# Designing a nanobody against a sigma-70 factor

The target is an RNA polymerase sigma-70 factor from Cytophagales, possibly a single domain of it: MSLENRLDEVKDSDEHHIRLVSLLAVGSEEAFEEIYDLFWDKLLKFVRSKIKSRESAEEIVQEIFVDLWEKRETQQIRHLSGYLFRSARNKVLDALRAQIVRDQHRDYFFRQNNRKDSGTEASLAFQDLSDAVHISLTRMPEKTREIFRMNRFEFLTVREISSRLQLSERTVEYHIAHALRILRFYLKDFLPSIVLLLIA

The starting binder is a nanobody, numbered sequentially like the target: QVQLVESGGGLVQAGGSLRLSCAASGSDISLGYVGWYRQAPGKQREVVATSLTPSTTNYADSVKGRFTISRDNDKNTVDLQMNNLKPEDTADYYCRAHITTSSGTGSKYWGQGTQVTVSS

This is the structural model for those sequences.
């Protein structure tokens, strides 16, 4: 690894992110600008992997940064990358949920002769996925589940998990991969785009 | 080929006004975070005004109430209206914008600058 690559990694380090968050909280526009430059492409790539429309994906990423700036004084950001990607995931989930409701509403009009409710089905479909994820988590070995929650729901990196649990990074990677295999097996009947949102 | 081109600088007497304009050239681009910055001789570049959206703007304390940033996302322009100018506003003024191209990749761009001189 070249010295230049290591310096680039230091700029995107947890220590640098902590400094940026503290400066942002007191209104530093330079800190906000740097966060924007560091994360805009990464967030857009993530959102576009789930939302096909370029315009819609850019609007979601823009909303993330508007929220970051507007709530800068009141929110407690412990892990900048995790906070931003959690926000992206939540906004993508809201957009997909709205799309499912619209699709079921359209199906309801076509199925009027079949007497099916579309709005209630959208809510139940999301509930079914949430239940399936919960069940899948209970089927995981305890250590695998713990590591997966830290990585996927707390957005901790493999390195951070390795440090906290005093396990090798390879062991942490194994548990994450194992969790993903379990999820793919139990969630195979759900829409792939929704499943990828949770496990990709 | 994305470029930012500033215009509107010049010499003005104290108390006067200038309007700086920054135009982004390129096809199928969108403006993200934009701002105006200035650098006086011998000093570091400093933020003057920024705009994340047309309604989300921020200003350096030294220019609040005197300067107004505005943007037109259809024309891809960012303007800075400067009123009640003071000699200490003398500087090279630079436009900066984060611009996303059709590929979905965004980058930051700087203009070449426009000089503002405020005479006492």
């Amino acid at each position: 690894m070249s010295l230049e690559n290591r310096l680039d990694e230091v700029k995107d380090s947890d220590e640098h992110h902590i400094r940026l968050v503290s400066l942002l909280a007191v209104g530093s526009e330079e800190a906000f600008e740097e966060i924007y430059d560091l994360f805009w492409d990464k967030l857009l790539k993530f959102v576009r992997s789930k939302i096909k429309s370029r315009e819609s994906a850019e609007e979601i990423v823009q909303e993330i940064f508007v929220d970051l700036w507007e709530k800068r004084e009141t929110q407690q950001i412990r892990h900048l990358s995790g906070y931003l990607f959690r926000s992206a995931r939540n906004k993508v989930l809201d957009a997909l949920r709205a799309q499912i409701v619209r699709d079921q509403h359209r199906d309801y009009f076509f199925r009027q002769n079949n007497r099916k409710d579309s709005g209630t089905e959208a809510s139940l479909a999301f509930q079914d996925l949430s239940d399936a994820v919960h069940i899948s988590l209970t089927r995981m070995p305890e250590k695998t589940r713990e590591i997966f929650r830290m990585n996927r729901f707390e957005f901790l990196t493999v390195r951070e998990i390795s440090s906290r649990l005093q396990l090798s990074e390879r062991t942490v990677e194994y548990h994450i991969a194992h969790a993903l295999r379990i999820l793919r097996f139990y969630l195979k009947d759900f829409l792939p785009s929704i499943v990828l949102l949770l496990i990709a | 080929q994305v470029q930012l081109v500033e215009s509107g600088g010049g010499l003005v007497q104290a108390g006067g006004s200038l309007r700086l304009s920054c135009a982004a050239s390129g096809s199928d681009i969108s403006l993200g975070y934009v701002g105006w910055y200035r650098q006086a001789p011998g000093k570091q570049r400093e933020v003057v005004a920024t705009s994340l959206t047309p309604s989300t703007t921020n200003y350096a304390d030294s220019v609040k109430g005197r300067f107004t940033i505005s943007r037109d996302n259809d024309k891809n322009t960012v303007d800075l209206q400067m009123n009640n100018l003071k000699p200490e506003d003398t500087a090279d003024y630079y436009c900066r914008a984060h611009i996303t191209t059709s590929s979905g990749t965004g980058s930051k761009y700087w203009g070449q600058g426009t000089q503002v001189t405020v005479s006492s």

Every structure here, and every verdict on whether binding rises, falls or holds steady, is computed rather than measured.

## CDR2 and CDR3

The first design makes the swap L52G in CDR2, where the binder's Leu52 rests against the target's Phe32, Tyr36, Phe65 and Val66. Were the binder to take it on, the predicted result would be a large loss of binding. The variant has no reliable docked position. Glycine probably leaves this hydrophobic patch with nothing to cover it.

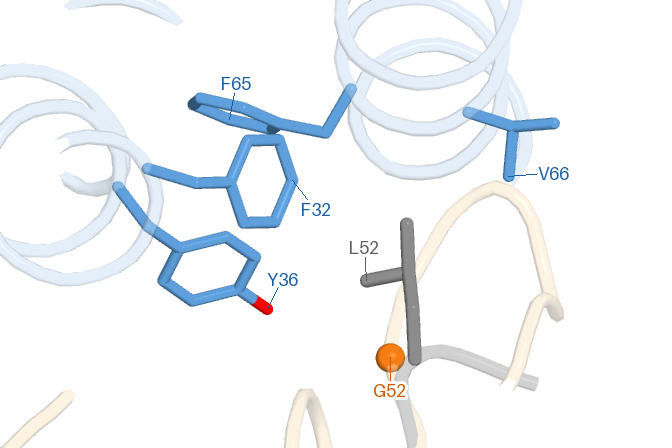
L52G laid onto the earlier pose, with the old side chain in gray, the new residue in orange and the target's Phe32, Tyr36, Phe65 and Val66 in blue. Dashes in these pictures mark polar contacts in a single prediction; the description keeps to bonds found in a majority of the models.

In CDR3, G104L replaces a glycine that only grazes the target's Asp41, Leu44 and Arg48. When it is introduced, predicted binding improves. The new leucine lies against the target's Leu44 and Arg54, likely burying surface that glycine could not reach; even arginine has a greasy stem to lean on. Elsewhere, the binder's Tyr33 and Leu52 shift their contacts. G104L is carried forward.

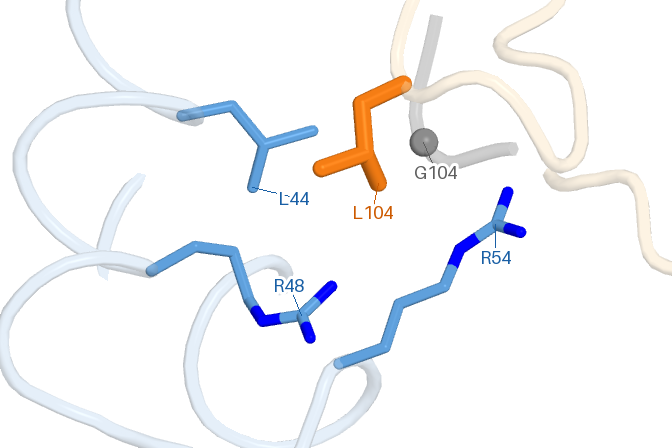
G104L with the target's Leu44, Arg48 and Arg54.

## Around the target's Phe32 and Tyr36

Y33R changes a CDR1 tyrosine that sits against the target's Glu33, Tyr36 and Asp37 and hydrogen-bonds to the last of these. The swap sharply weakens predicted binding, and no dependable pose emerges. Arginine looks like a reasonable partner for such acidic neighbors, so the contacts do not explain the result.

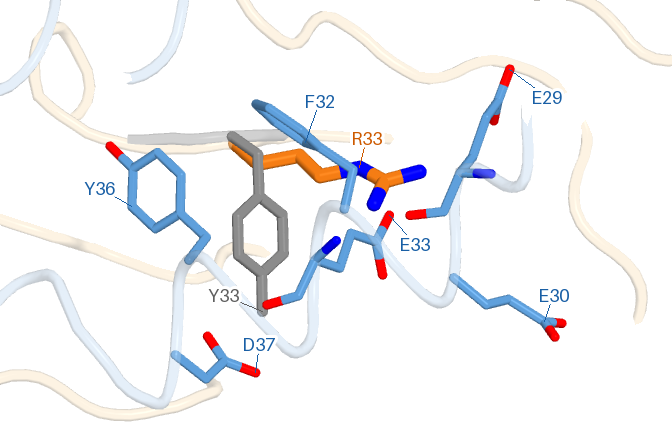
Y33R laid onto the earlier pose, with the target's Glu29, Glu30, Phe32, Glu33, Tyr36 and Asp37.

L52N/S102T changes two loops at once. In the best design so far, Leu52 touches the target's Glu29, Phe32, Glu33 and Trp69, while Ser102 brushes its Arg54. With this pair, the expected result would be a loss of binding. The nanobody docks differently, with Asn52 hydrogen-bonding to the side chain and backbone of the target's Gln62, and Thr102 making no lasting contact. Losing hydrophobic bulk at position 52 would fit the L52G result, but the two swaps cannot be separated.

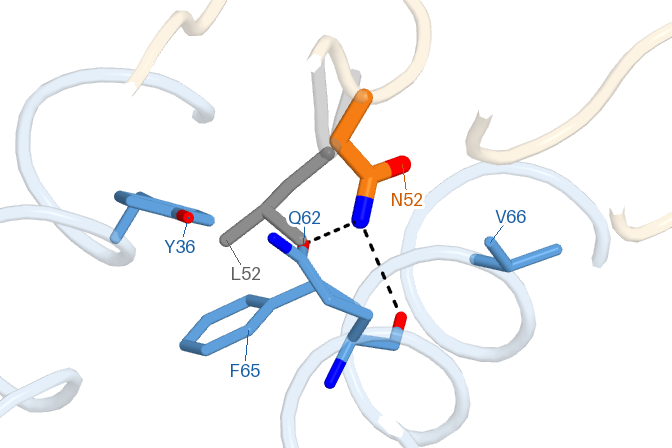
L52N, with the old binder laid onto the new pose, beside the target's Tyr36, Gln62, Phe65 and Val66.

## CDR1

G32E puts a side chain where the binder's glycine only skims the target's Tyr36. When it is added, modelled binding is much weaker. The glutamate reaches the target's Trp40 and hydrogen-bonds to its Gln62, but also comes close to its Glu58. The binder's Asp28, Ser30 and Tyr33 lose hydrogen bonds. Repulsion and disturbance of the loop probably outweigh the new contacts.

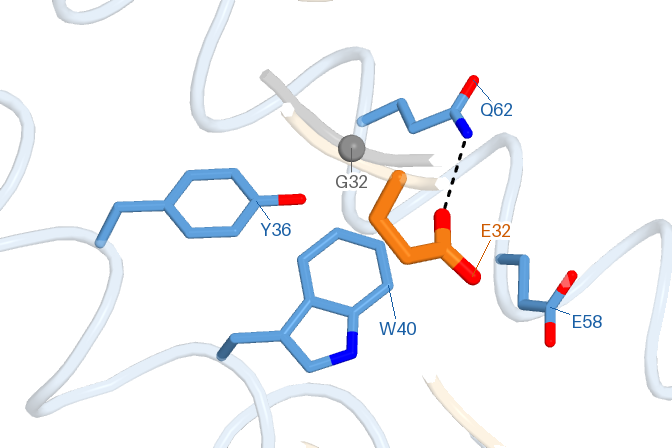
G32E with the target's Tyr36, Trp40, Glu58 and Gln62.

D28G/Y33R revisits the arginine with a second swap. The binder's Asp28 holds the target's Arg54 through a salt bridge and a backbone hydrogen bond, while Tyr33 still lies against Glu33, Tyr36 and Asp37. The pair improves predicted binding, and both swaps are kept.

Gly28 gives up the salt bridge but retains the backbone bond. Arg33 forms salt bridges with the target's Glu29 and Glu33, lies along its Phe32 and Tyr36, and makes a backbone hydrogen bond with Tyr36. The binder's Leu52 returns to the target's Tyr36 and Phe65, and Ser30 gains a hydrogen bond to its Arg54.

Since Y33R alone fares badly on the same background, its value depends on D28G. Perhaps glycine lets the loop settle in a way that accommodates arginine. D28G is not tested alone, so its own worth is unknown.

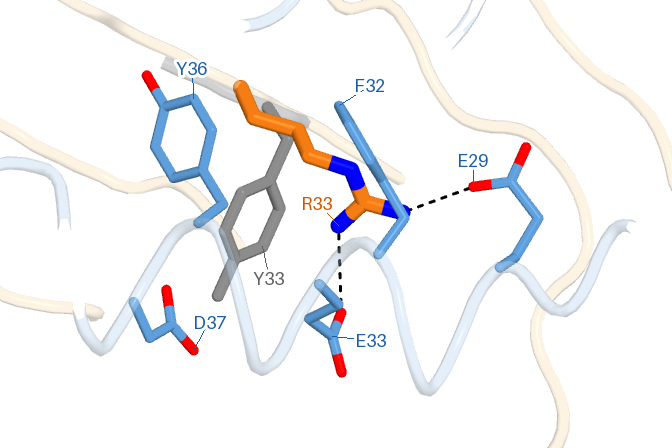
Y33R in the D28G/Y33R design, with the target's Glu29, Phe32, Glu33, Tyr36 and Asp37.

## The target's Arg54 and Gln62

T101H alters a CDR3 threonine that makes a backbone hydrogen bond with the target's Arg54. Were the binder to adopt it, the computed result would be weaker binding. Histidine keeps only a glancing contact, and the binder's Ser30 also loses its bond to Arg54. The larger ring may unsettle the arrangement that lets both loops hold this arginine.

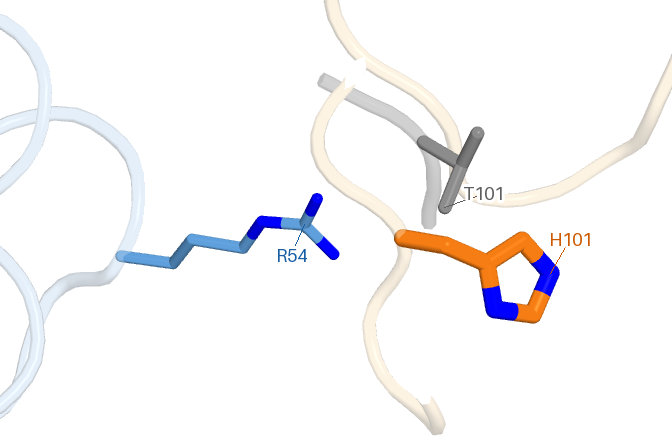
T101H with the target's Arg54.

T53V trades a hydroxyl for a methyl group at a CDR2 position touching the target's Gln62. When it enters the best design so far, predicted binding is weakened. Valine keeps that contact and adds the target's Val66, while the binder's Lys108 gains salt bridges. However, the binder's Arg33, Tyr37 and Arg96 each lose an interaction with the target's Glu33, which may cost more than the additions supply.

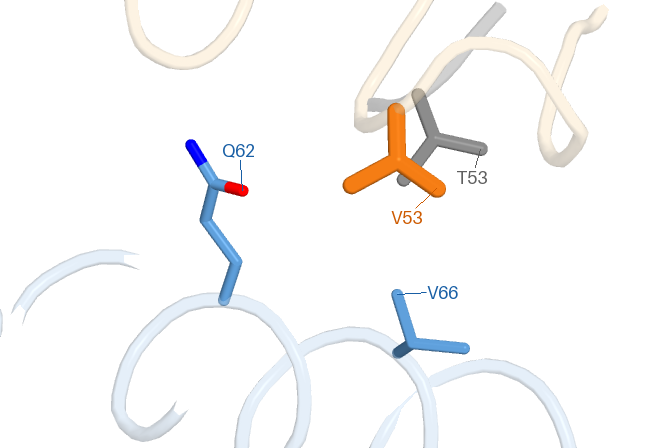
T53V with the target's Gln62 and Val66.

## CDR3 beside Trp40 and Asp41

T100K replaces a threonine that hydrogen-bonds to the target's Trp40 and makes a backbone bond with its Arg54. The swap greatly weakens modelled binding. Lysine leans on Trp40 and forms a salt bridge with the target's Glu58, but the threonine's bonds disappear. So do those from the binder's Gly28 and Ser30 to Arg54, and from Ser30 to Glu58. The salt bridge seems a poor exchange for that network.

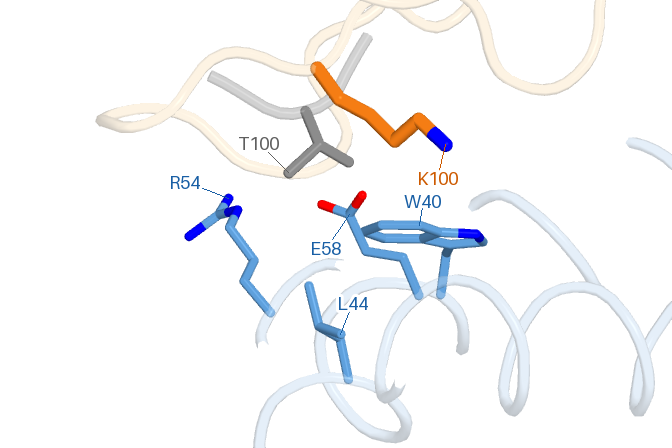
T100K with the target's Trp40, Leu44, Arg54 and Glu58.

G106E changes a glycine that makes a backbone hydrogen bond with the target's Asp41. With this swap, the predicted result would be a large drop in binding. The bond is gone, and glutamate finds no stable partner. Glycine may permit a close approach that a larger residue, with the same charge as Asp41, cannot manage.

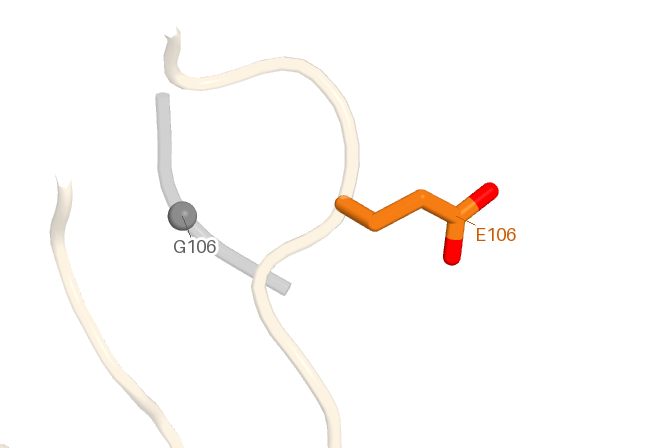
G106E, with the old binder laid onto the new pose and no target residue near enough to be drawn.

## Polar contacts across the loops

S30D places an acid where the binder's serine hydrogen-bonds to both Arg54 and Glu58 of the target. When it is introduced, computed binding falls steeply. Aspartate makes a salt bridge with Arg54 but presses against the negative Glu58. A neutral hydroxyl can both donate and accept hydrogen bonds, which probably suits these oppositely charged neighbors better.

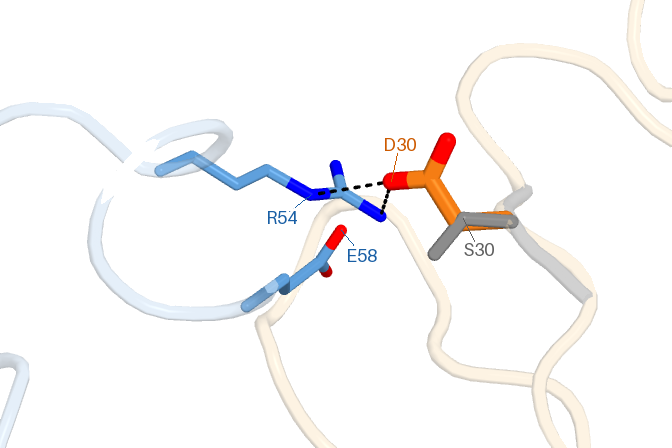
S30D with the target's Arg54 and Glu58.

H98R replaces a CDR3 histidine nestled against the target's Tyr36 and Trp40. It weakens predicted binding by a wide margin and leaves no trustworthy pose to inspect. The target's Asp37 and Asp41 are nearby, but a compact ring may fit this aromatic spot in a way that a long, charged chain does not.

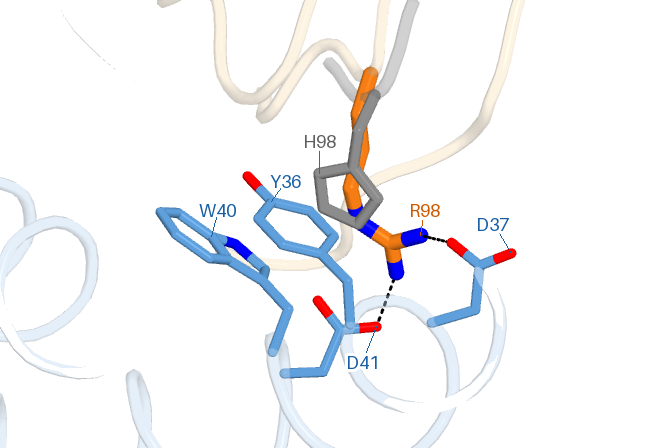
H98R with the target's Tyr36, Asp37, Trp40 and Asp41.

N58D changes a CDR2 asparagine that hydrogen-bonds to the target's Glu29 and touches its Trp69. Were the binder to carry it, a loss of binding would be expected. Aspartate stays against Glu29 but loses the hydrogen bond and the Trp69 contact. Replacing a hydrogen-bond donor with a like charge is the likely cause.

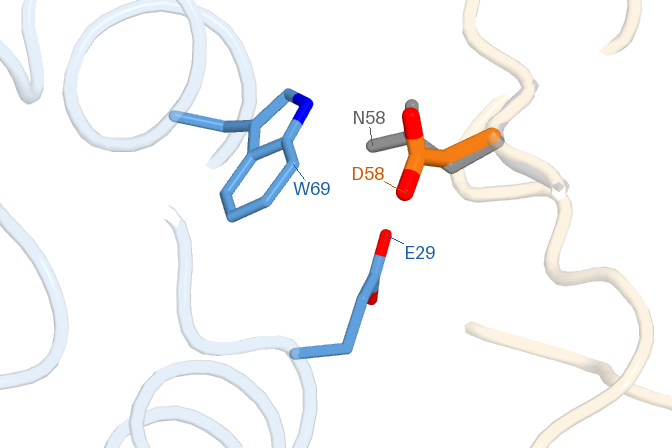
N58D with the target's Glu29 and Trp69.

## The end of CDR3

K108F replaces a lysine that makes only faint contact with the target's Asp37. When it is introduced, predicted binding improves. The ring settles against the target's Glu33, Tyr36 and Asp37. The buried surface apparently outweighs several losses: the salt bridge from the binder's Arg96 to Asp37, and the contacts of its Thr53 and Asn58 with the target's Gln62 and Trp69, respectively. K108F joins the best design so far.

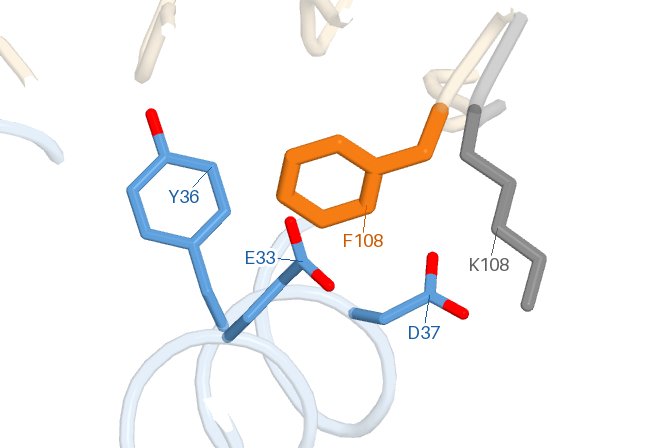
K108F with the target's Glu33, Tyr36 and Asp37.

## Hydroxyls in CDR1 and CDR2

S30I returns to the serine that bridges the target's Arg54 and Glu58. It severely weakens predicted binding. Isoleucine touches Glu58 but cannot make the serine's hydrogen bonds, and the binder's Thr100 loses its backbone bond to Arg54. Together with S30D, this suggests that the position needs a small, neutral, polar side chain.

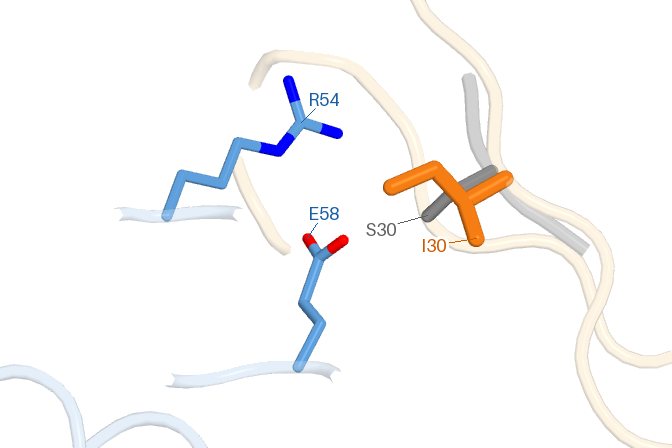
S30I with the target's Arg54 and Glu58.

T50I alters a CDR2 threonine that hydrogen-bonds to the target's Glu29. With this swap, the predicted result would be essentially no change in binding. Isoleucine only just reaches Glu29, and the binder's Leu52 loses a backbone bond with the target's Gln62. The threonine's bond may be dispensable because the binder's Arg33 and Asn58 also engage Glu29. The swap is not carried forward.

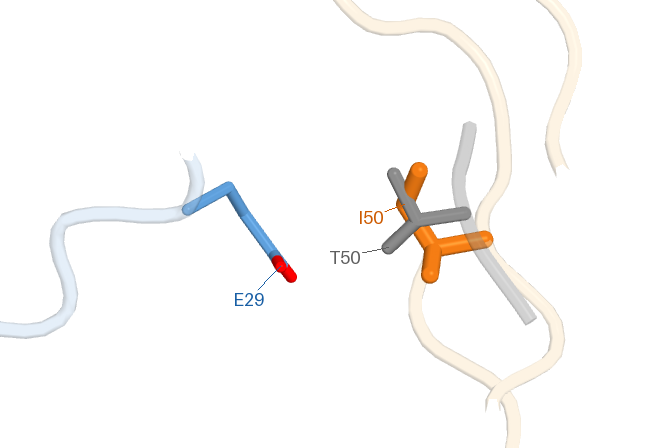
T50I with the target's Glu29.

## What the target wants from a binder

The best design overall carries D28G/Y33R/G104L/K108F. It is predicted to bind far better than the starting nanobody, with a confidently modelled interface.

Its sequence is: QVQLVESGGGLVQAGGSLRLSCAASGSGISLGRVGWYRQAPGKQREVVATSLTPSTTNYADSVKGRFTISRDNDKNTVDLQMNNLKPEDTADYYCRAHITTSSLTGSFYWGQGTQVTVSS

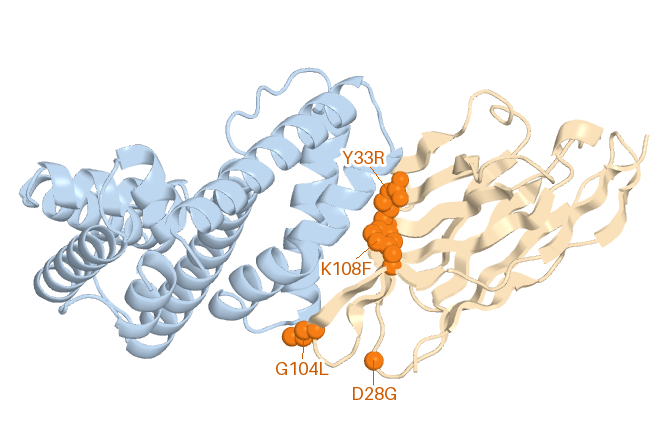
The whole final complex, with the target in pale blue, the binder in pale orange and the side chains that differ from the start as orange spheres.

The predictions favor hydrophobic or ring-shaped side chains against this helical surface. The binder's Leu52 covers the target's Phe32, Tyr36, Phe65 and Val66, and His98 meets its Tyr36 and Trp40. Bulk also helps at two binder positions that start with little contact: Leu104 ends up against the target's Arg48 and Arg54, and Phe108 against its Glu33, Tyr36 and Asp37.

For the target's acidic Glu29 and Glu33, the modelled binder supplies positive charges and hydrogen-bond donors: Arg33, Arg96, Tyr37 and Asn58. Arg33 is favored only in company with Gly28, while position 50 tolerates threonine or isoleucine. Around the target's Arg54, Glu58 and Asp41, the predictions favor small residues that preserve hydrogen bonds, namely the binder's Ser30, Thr100, Thr101 and Gly106.

They disfavor acids at binder positions 30, 32, 58 and 106, stripping away Leu52, and replacing His98 or Thr100 with a long basic chain. Extra hydrophobicity does not help at positions 30 or 53, and a new salt bridge is unlikely to pay if it displaces the hydrogen bonds around it.